The target was an Stn1 C-terminal domain-containing protein from Biomphalaria, a genus of freshwater snails. Its binding site ran along a helical stretch, charged at one end and more hydrophobic further on, and extended onto neighboring strands and loops. The binder was a 71-residue miniprotein with three helices.

Target sequence: MCILMQKDASAKTDDLETAKRDALETLTSVLLHLESSNGCVLSRPGQIFEVIRPGCPLANKVMAIINEACAGGKNAERGCHRLQVEDTLRRSRDYSSVPACVVTYLLDCLETSSDLFMSEPQRYMALQT

Starting binder: SEREKEIKKEIRELVAEFVEIAMKFPDPSNEEIDELLKKLDRLEELKKKLGISGNMKKAKKQLKKIKKLMS

Backbone model:
Amino acid sequence: MCILMQKDASAKTDDLETAKRDALETLTSVLLHLESSNGCVLSRPGQIFEVIRPGCPLANKVMAIINEACAGGKNAERGCHRLQVEDTLRRSRDYSSVPACVVTYLLDCLETSSDLFMSEPQRYMALQT
Amino acid sequence: SEREKEIKKEIRELVAEFVEIAMKFPDPSNEEIDELLKKLDRLEELKKKLGISGNMKKAKKQLKKIKKLMS
């Protein structure tokens, strides 16, 4: 019975591992589709996906950009334009390749969570409380 | 519309949960696969309500195959 058990276990393990690899590839394609269609995830180097939500690393970066932009000048009165957020991210070390749809999704999330206020179309200000 | 905003909010929350479970691959539990299947079904339903194309048939089929092989 030892030969039969080892043979059966080995065959089942190979099929299972193949099915897992296929599923992982398909799930990755689903996540890439969600990134491009909804902007709710961000693909990162190393086959990592960041979930876009308040408090995530990208969210913290964007909040810092908006707060700094609104610290003085015309942005203090009107709010930080979305294009300035995107331009600043493009020049950053870690977020130079963030798709526009991800920025859109994130700004919507932060407004919904009351972290941001849309003062004018495409202009945002931080809500202190 | 307000109905669209509500559906989009549910999609956002659903996707966040989906990603957290999907990151358990290649070693998800049977229960985690069940959760992924439920979330894919709900995601398809919500996208249809928004009139957005997109089916998850391939992903669901592959997850069901894994469950069969794990049993």
């Amino acid at each position: 019975m030892c030969i039969l058990m080892q043979k059966d276990a080995s065959a089942k393990t190979d099929d299972l591992e193949t099915a897992k690899r296929d599923a992982l590839e398909t799930l990755t394609s689903v996540l890439l589709h969600l990134e491009s269609s909804n902007g709710c995830v961000l693909s990162r180097p190393g086959q990592i996906f960041e979930v876009i939500r308040p408090g995530c690393p990208l969210a913290n970066k964007v909040m810092a950009i908006i707060n700094e932009a609104c610290a003085g000048g015309k942005n203090a009165e009107r709010g930080c334009h979305r294009l300035q957020v995107e331009d600043t991210l493009r020049r950053s070390r870690d977020y130079s390749s963030v798709p526009a749809c991800v920025v859109t999704y994130l700004l919507d999330c932060l407004e919904t969570s009351s972290d941001l206020f849309m003062s004018e179309p495409q202009r945002y200000m931080a809500l202190q409380t | 519309s307000e109905r669209e905003k509500e559906i989009k909010k549910e999609i956002r929350e659903l996707v966040a949960e989906f990603v957290e479970i999907a990151m358990k691959f290649p070693d998800p539990s049977n229960e985690e696969i069940d959760e992924l299947l439920k979330k894919l079904d709900r995601l398809e339903e919500l996208k249809k309500k928004l009139g957005i194309s997109g089916n998850m048939k391939k992903a669901k089929k592959q997850l069901k195959k894994i469950k069969k092989l794990m049993s």

Every structure and binding outcome here was computed, not measured. Each mutant was built on the best design so far, called the working design, and compared with it.

## Mutant 1: position 20

When Glu20Gln was introduced into the starting binder, predicted binding held steady. Glu20, on the first helix, had formed a salt bridge with the target's Arg53, while the neutral glutamine found no lasting partner. The bridge apparently contributed little, as is common where water competes for charges. The swap was not kept.

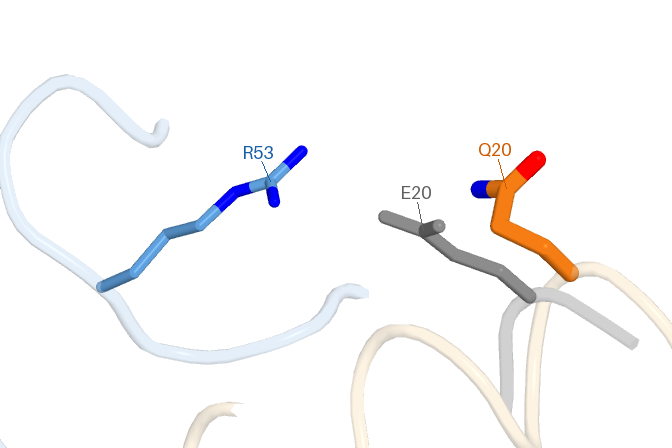
Glu20Gln beside the target's Arg53, with the old side chain in gray, the new one in orange and target residues in blue. The close-ups each come from a single predicted structure, whose polar contacts are dashed; the discussion ignores those that don't recur across predictions.

## Mutant 2: positions 12, 18 and 69

Consider Arg12Leu + Phe18Met + Leu69Lys. Predicted affinity fell far below the working design's, and the set was dropped. On the binder's first helix, Arg12 had rested on target Tyr105, and Phe18 on Leu27, Val30 and Leu31. Leu69, on the third helix, had met target Asp15 and Leu16. The mutant could not be placed confidently, so its contacts were unknown. Lost hydrophobic packing is a plausible cause, but no single swap could be blamed.

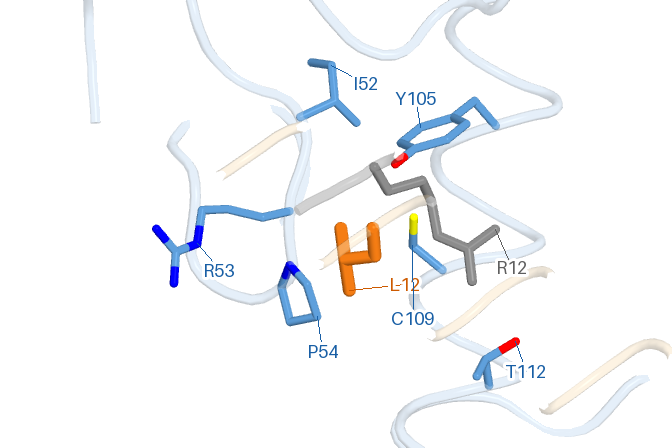
Arg12Leu with target residues including Arg53, Pro54 and Tyr105.

## Mutant 3: position 23

Met23Phe made for an essentially unchanged binder in the predictions. This first-helix methionine had only grazed the target's Phe49. The new ring settled against it, but binder Gln62 stopped packing against target Thr26. With no net gain, methionine stayed.

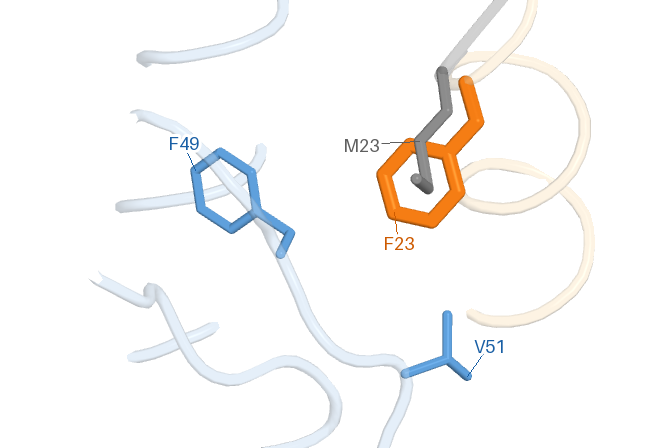
Met23Phe near the target's Phe49 and Val51.

## Mutant 4: positions 23, 62 and 69

The verdict on Met23Leu + Gln62Met + Leu69Trp was reduced predicted binding, and none was kept. Leu23 lost even the light touch on target Phe49. On the third helix, Gln62 had lain against target Asp22, Ala23 and Thr26, hydrogen bonding to the threonine, whereas methionine kept only Ala23. Trp69 added target Lys12 to leucine's contacts. That extra reach may not have covered the losses, though the effects could not be separated.

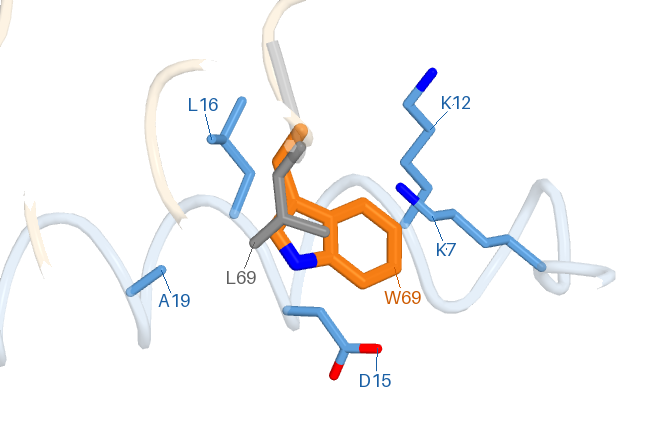
Leu69Trp with target residues including Lys12, Asp15 and Leu16.

## Mutant 5: position 20

The Glu20Arg variant's predicted binding paralleled the working design's. Reversing the charge removed the salt bridge to target Arg53 and left no stable contact. Negative, neutral and positive side chains had now fared alike, suggesting that charge mattered little here. Glutamate remained.

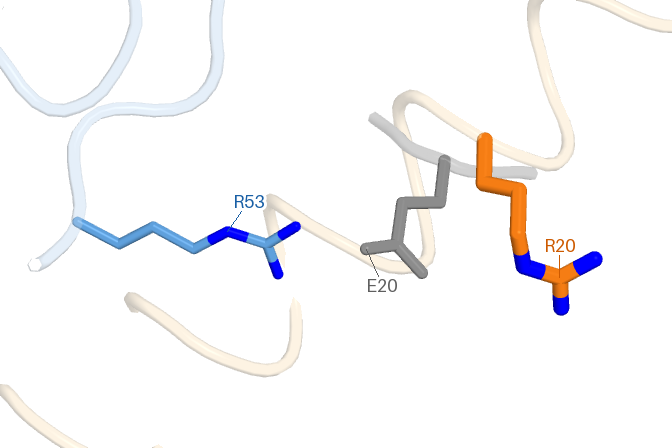
Glu20Arg beside the target's Arg53.

## Mutant 6: positions 12, 43 and 56

With Arg12Glu + Leu43Met + Met56Ser introduced, predicted binding held steady. Glu12 only brushed target Tyr105 and its neighbors, where arginine had packed. Position 43, on the second helix, skimmed target Leu34 as before, and Ser56, on the third, gave up methionine's contact with Val30. Binder Lys47 also lost its hydrogen bond to target His33. The contacts did not explain why these losses cost so little. The set was not kept.

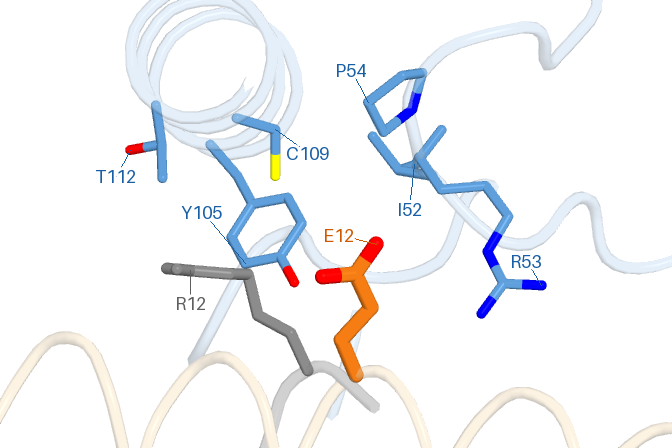
Arg12Glu with target residues including Ile52, Arg53 and Tyr105.

## Mutant 7: positions 25, 65 and 71

Phe25Tyr + Lys65Met + Ser71Met lowered predicted affinity and was discarded. Phe25, in the loop after the first helix, had sat on target Ala23 and Leu27. Tyrosine shifted to Lys20 and Leu24, hydrogen bonding to the Lys20 backbone. Near the binder's tail, Met65 loosened lysine's contact with target Ala19, and Met71 lost serine's backbone hydrogen bond to Lys12. Any of these changes could have contributed.

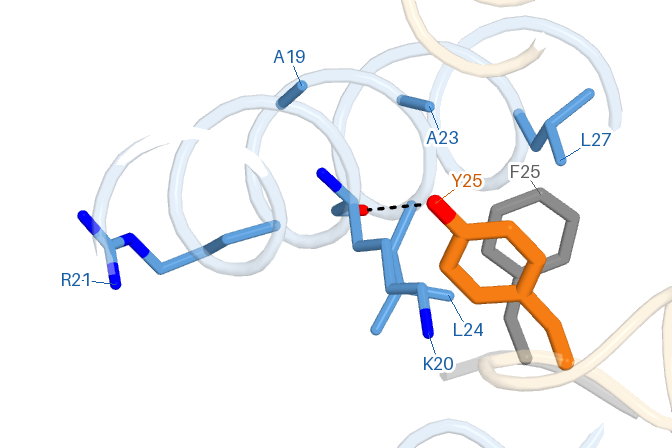
Phe25Tyr with target residues including Lys20, Ala23, Leu24 and Leu27.

## Mutant 8: position 66

Against the target, Ile66Ala made for a binder predicted to be about as good. The small third-helix alanine kept target Ala19 but no longer reached Lys20. Nearby, binder Gln62 lost its hydrogen bond to target Thr26, while binder Leu40 picked up Val30. Bulk here seemed dispensable, but removing it gained nothing, so isoleucine stayed.

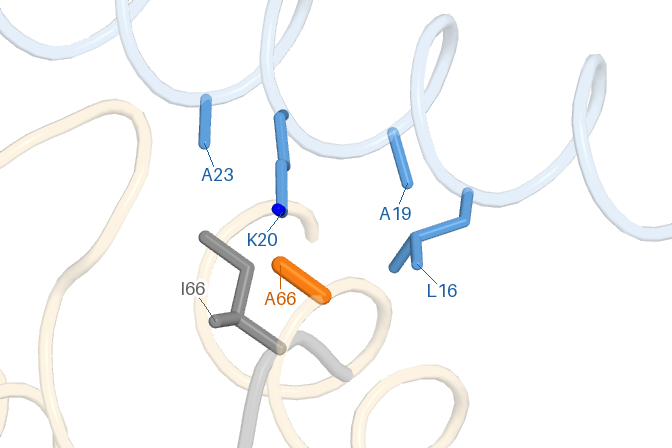
Ile66Ala facing the target's Leu16, Ala19, Lys20 and Ala23.

## Mutant 9: position 27

The computed verdict on Asp27Glu was unchanged binding. The longer acid preserved this loop position's salt bridge to target Lys20, but came close to the target's like-charged Glu17. It offered no new attraction of its own and was not kept.

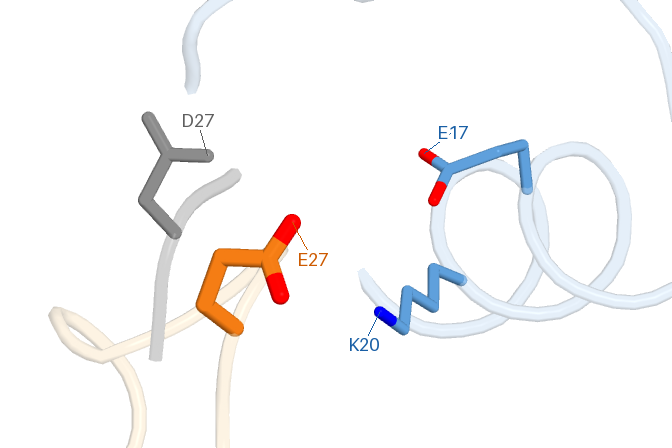
Asp27Glu near the target's Glu17 and Lys20.

## Mutant 10: position 22

The Ala22Tyr variant far outperformed the working design in predicted binding. Alanine, on the first helix, had scarcely reached target Leu27. Tyrosine nestled among target Leu24, Leu27, Thr28, Leu31 and Phe49 and hydrogen bonded to Thr28. Its binder neighbors engaged too: Val19 with target Phe49, Met23 with Ile48, and Phe25 with Leu24.

The ring likely filled a hydrophobic hollow that alanine had left empty, with the threonine offering a partner for its hydroxyl. This mutant became the working design.

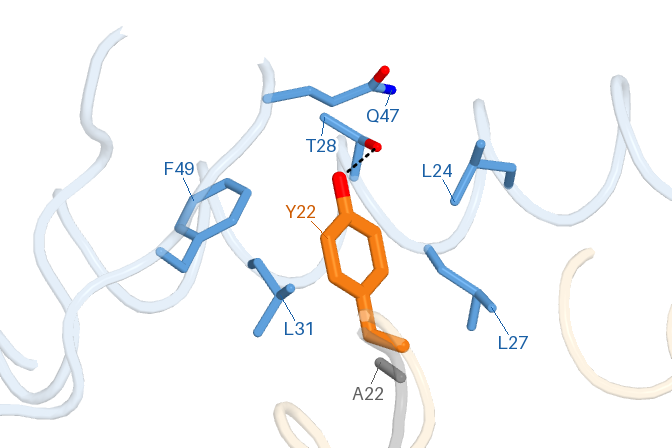
Ala22Tyr among the target's Leu24, Leu27, Thr28, Leu31 and Phe49.

## Mutant 11: position 70

When Met70Gln was introduced, predicted binding stayed level. Glutamine lay against target Leu16 as methionine had, so the end of the third helix apparently tolerated a polar side chain of similar length. The swap was not carried forward.

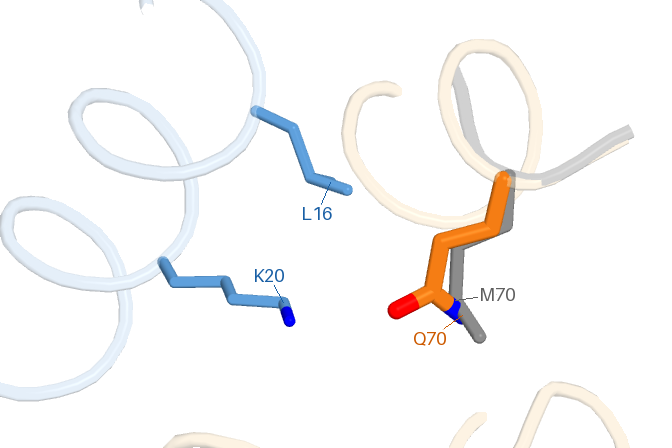
Met70Gln near the target's Leu16 and Lys20.

## Mutant 12: positions 22, 50 and 69

Consider Tyr22Ile + Leu50Arg + Leu69Val. Predicted affinity was lowered, and the set was dropped. Ile22 kept target Leu27 and Leu31 but lost Leu24, Phe49 and Thr28, hydrogen bond included. Arg50, on the second helix, lost leucine's faint contact with target Asn38, and Val69 held Leu16 but not Asp15. An underfilled hollow at position 22 was a likely contributor, though it was not tested alone.

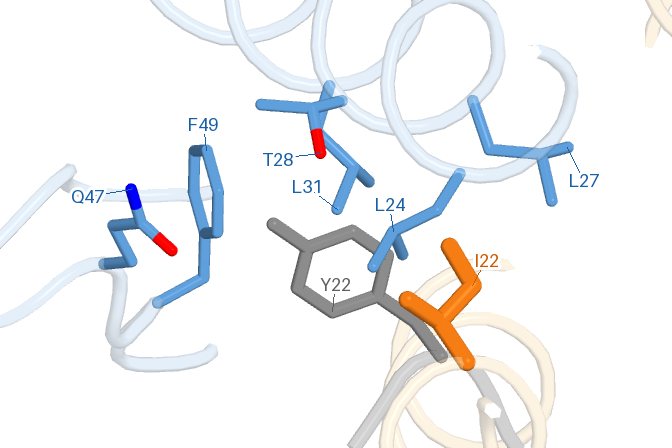
Tyr22Ile among the target's Leu24, Leu27, Thr28, Leu31 and Phe49.

## Mutant 13: positions 15, 22 and 62

Val15Met + Tyr22Met + Gln62Tyr made for a far worse binder in the predictions and was discarded. On the first helix, Met15 spread beyond valine's contact with target Cys40 to Leu31, Leu34, Asn38 and Val41. Met22 retained the target's leucines but lost Thr28 and Phe49. Tyr62 lacked glutamine's hydrogen bonds to Thr26 and the Asp22 backbone.

Binder Phe18 and Val19 also came away from target Leu31, perhaps displaced by Met15. Lost hydrogen bonds and disturbed packing may both have counted.

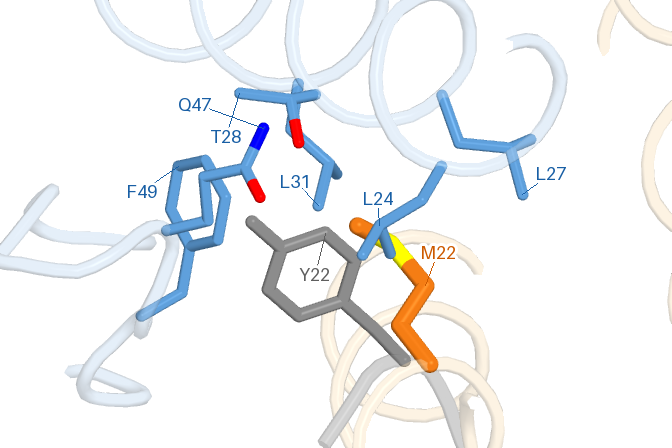
Tyr22Met among the target's Leu24, Leu27, Thr28, Leu31 and Phe49.

## Mutant 14: positions 26, 28 and 47

The verdict on Pro26Phe + Pro28Ile + Lys47Asn was improved predicted binding, and all three entered the working design. In the loop, Phe26 kept proline's backbone hydrogen bond to target Lys20 and added packing against Lys20, Arg21 and Leu24. Ile28 just brushed Lys20, where proline had made no lasting contact. On the second helix, Asn47 gave up lysine's hydrogen bond to target His33, and binder Asp27 lost its salt bridge too.

Lysine and arginine have long hydrocarbon stems that can support a ring. That made Phe26 the likeliest source of the gain, although no mutant isolated it.

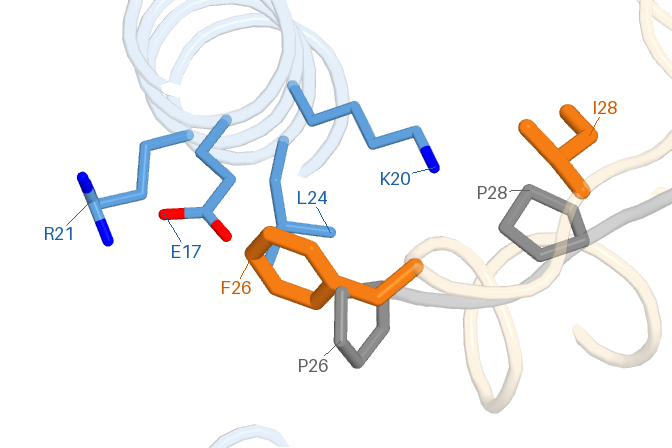
Pro26Phe + Pro28Ile near the target's Glu17, Lys20, Arg21 and Leu24.

## Mutant 15: position 62

The Gln62Asp variant matched the working design in predicted binding. Aspartate lost the hydrogen bond to the target's Asp22 backbone but kept the one to Thr26, along with packing on Ala23. A short polar residue seemed sufficient, but with no gain, glutamine stayed.

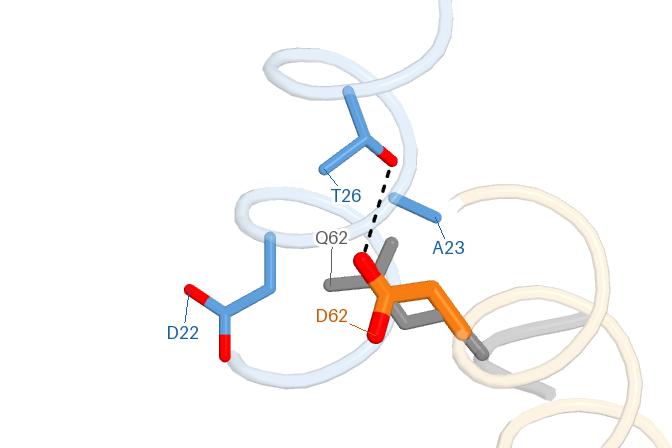
Gln62Asp facing the target's Asp22, Ala23 and Thr26.

## Mutant 16: position 54

With Gly54Val introduced, predicted binding held steady. In the loop before the third helix, valine leaned on target His33, which glycine had hardly reached, while binder Arg12 lost contact with target Val51. The added contact brought no net benefit, and glycine remained.

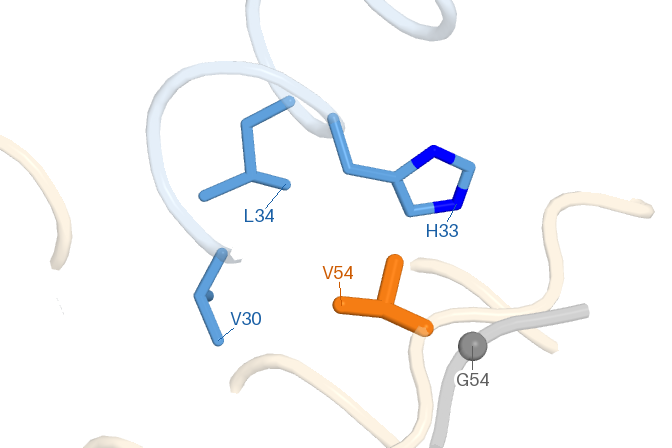
Gly54Val near the target's Val30, His33 and Leu34.

## Mutant 17: positions 25, 26 and 56

Phe25Gln + Phe26Asp + Met56Trp lowered predicted affinity and was dropped. The binder's loop phenylalanines had together covered target Lys20, Arg21, Ala23, Leu24 and Leu27, and neither polar replacement held a stable contact. Trp56 extended methionine's contact with target Val30 to His33 and Leu34. Uncovering the patch beneath the loop probably outweighed that addition.

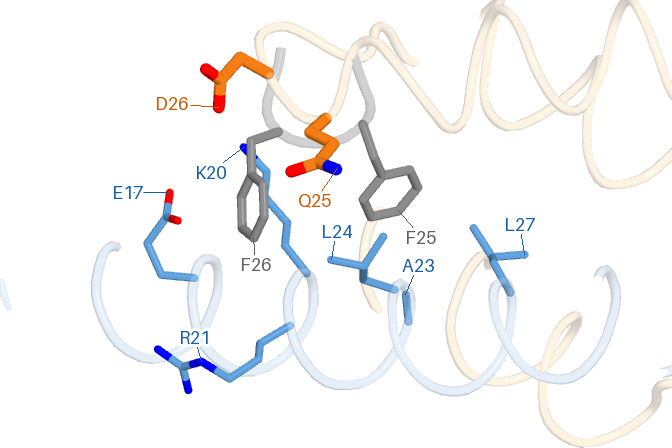
Phe25Gln + Phe26Asp with target residues including Lys20, Arg21, Leu24 and Leu27.

## Mutant 18: positions 8, 53 and 58

Against the target, Lys8His + Ser53Gln + Lys58Leu made for a worse predicted binder and was not kept. Position 8, on the first helix, traded a glancing contact with target Tyr105 for one with Asn38. Gln53 preserved its loop's backbone hydrogen bond to target His33, and Leu58, on the third helix, still met Thr26. Binder Arg12 lost target Val51, but these small shifts did not clearly explain the decline.

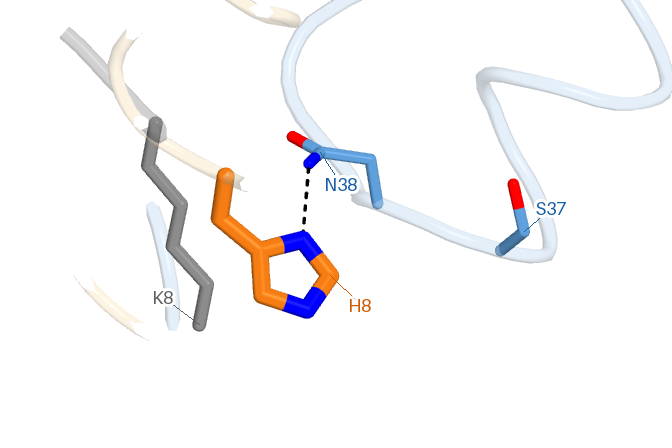
Lys8His near the target's Ser37 and Asn38.

## The final design

The best design overall was mutant 14, carrying Ala22Tyr + Pro26Phe + Pro28Ile + Lys47Asn. Its predicted binding was far better than the starting binder's, and its interface was modelled with confidence.

Final binder: SEREKEIKKEIRELVAEFVEIYMKFFDISNEEIDELLKKLDRLEELNKKLGISGNMKKAKKQLKKIKKLMS

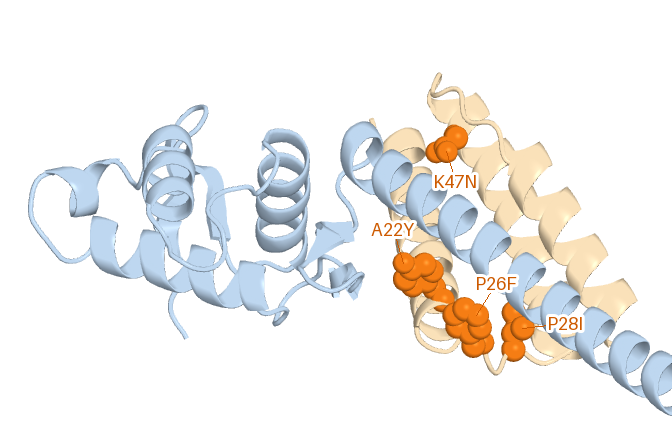
The final complex, with the target in pale blue, the binder in pale orange and side chains that differ from the start as orange spheres.

## What this target wants

The predictions favored, above all, tyrosine at binder position 22, filling the space among target Leu24, Leu27, Leu31 and Phe49 while hydrogen bonding to Thr28. Around it, binder Val15, Phe18 and Val19 supplied hydrophobic packing from the first helix, and phenylalanines at 25 and 26 covered the target from Lys20 to Leu27. At binder position 62, a polar side chain able to hydrogen bond to Thr26 looked suitable. The evidence beyond Tyr22 came mostly from contacts and combined swaps, so it was less certain.

The predictions argued against putting aliphatic residues at binder position 22 or making the loop's aromatic pair polar. Every mutant that replaced binder Leu69, which lay against target Leu16, also fared worse, though always alongside other swaps. Adjusting the salt bridges at positions 20 and 27, or adding bulk at 23 and 54, brought no predicted gain.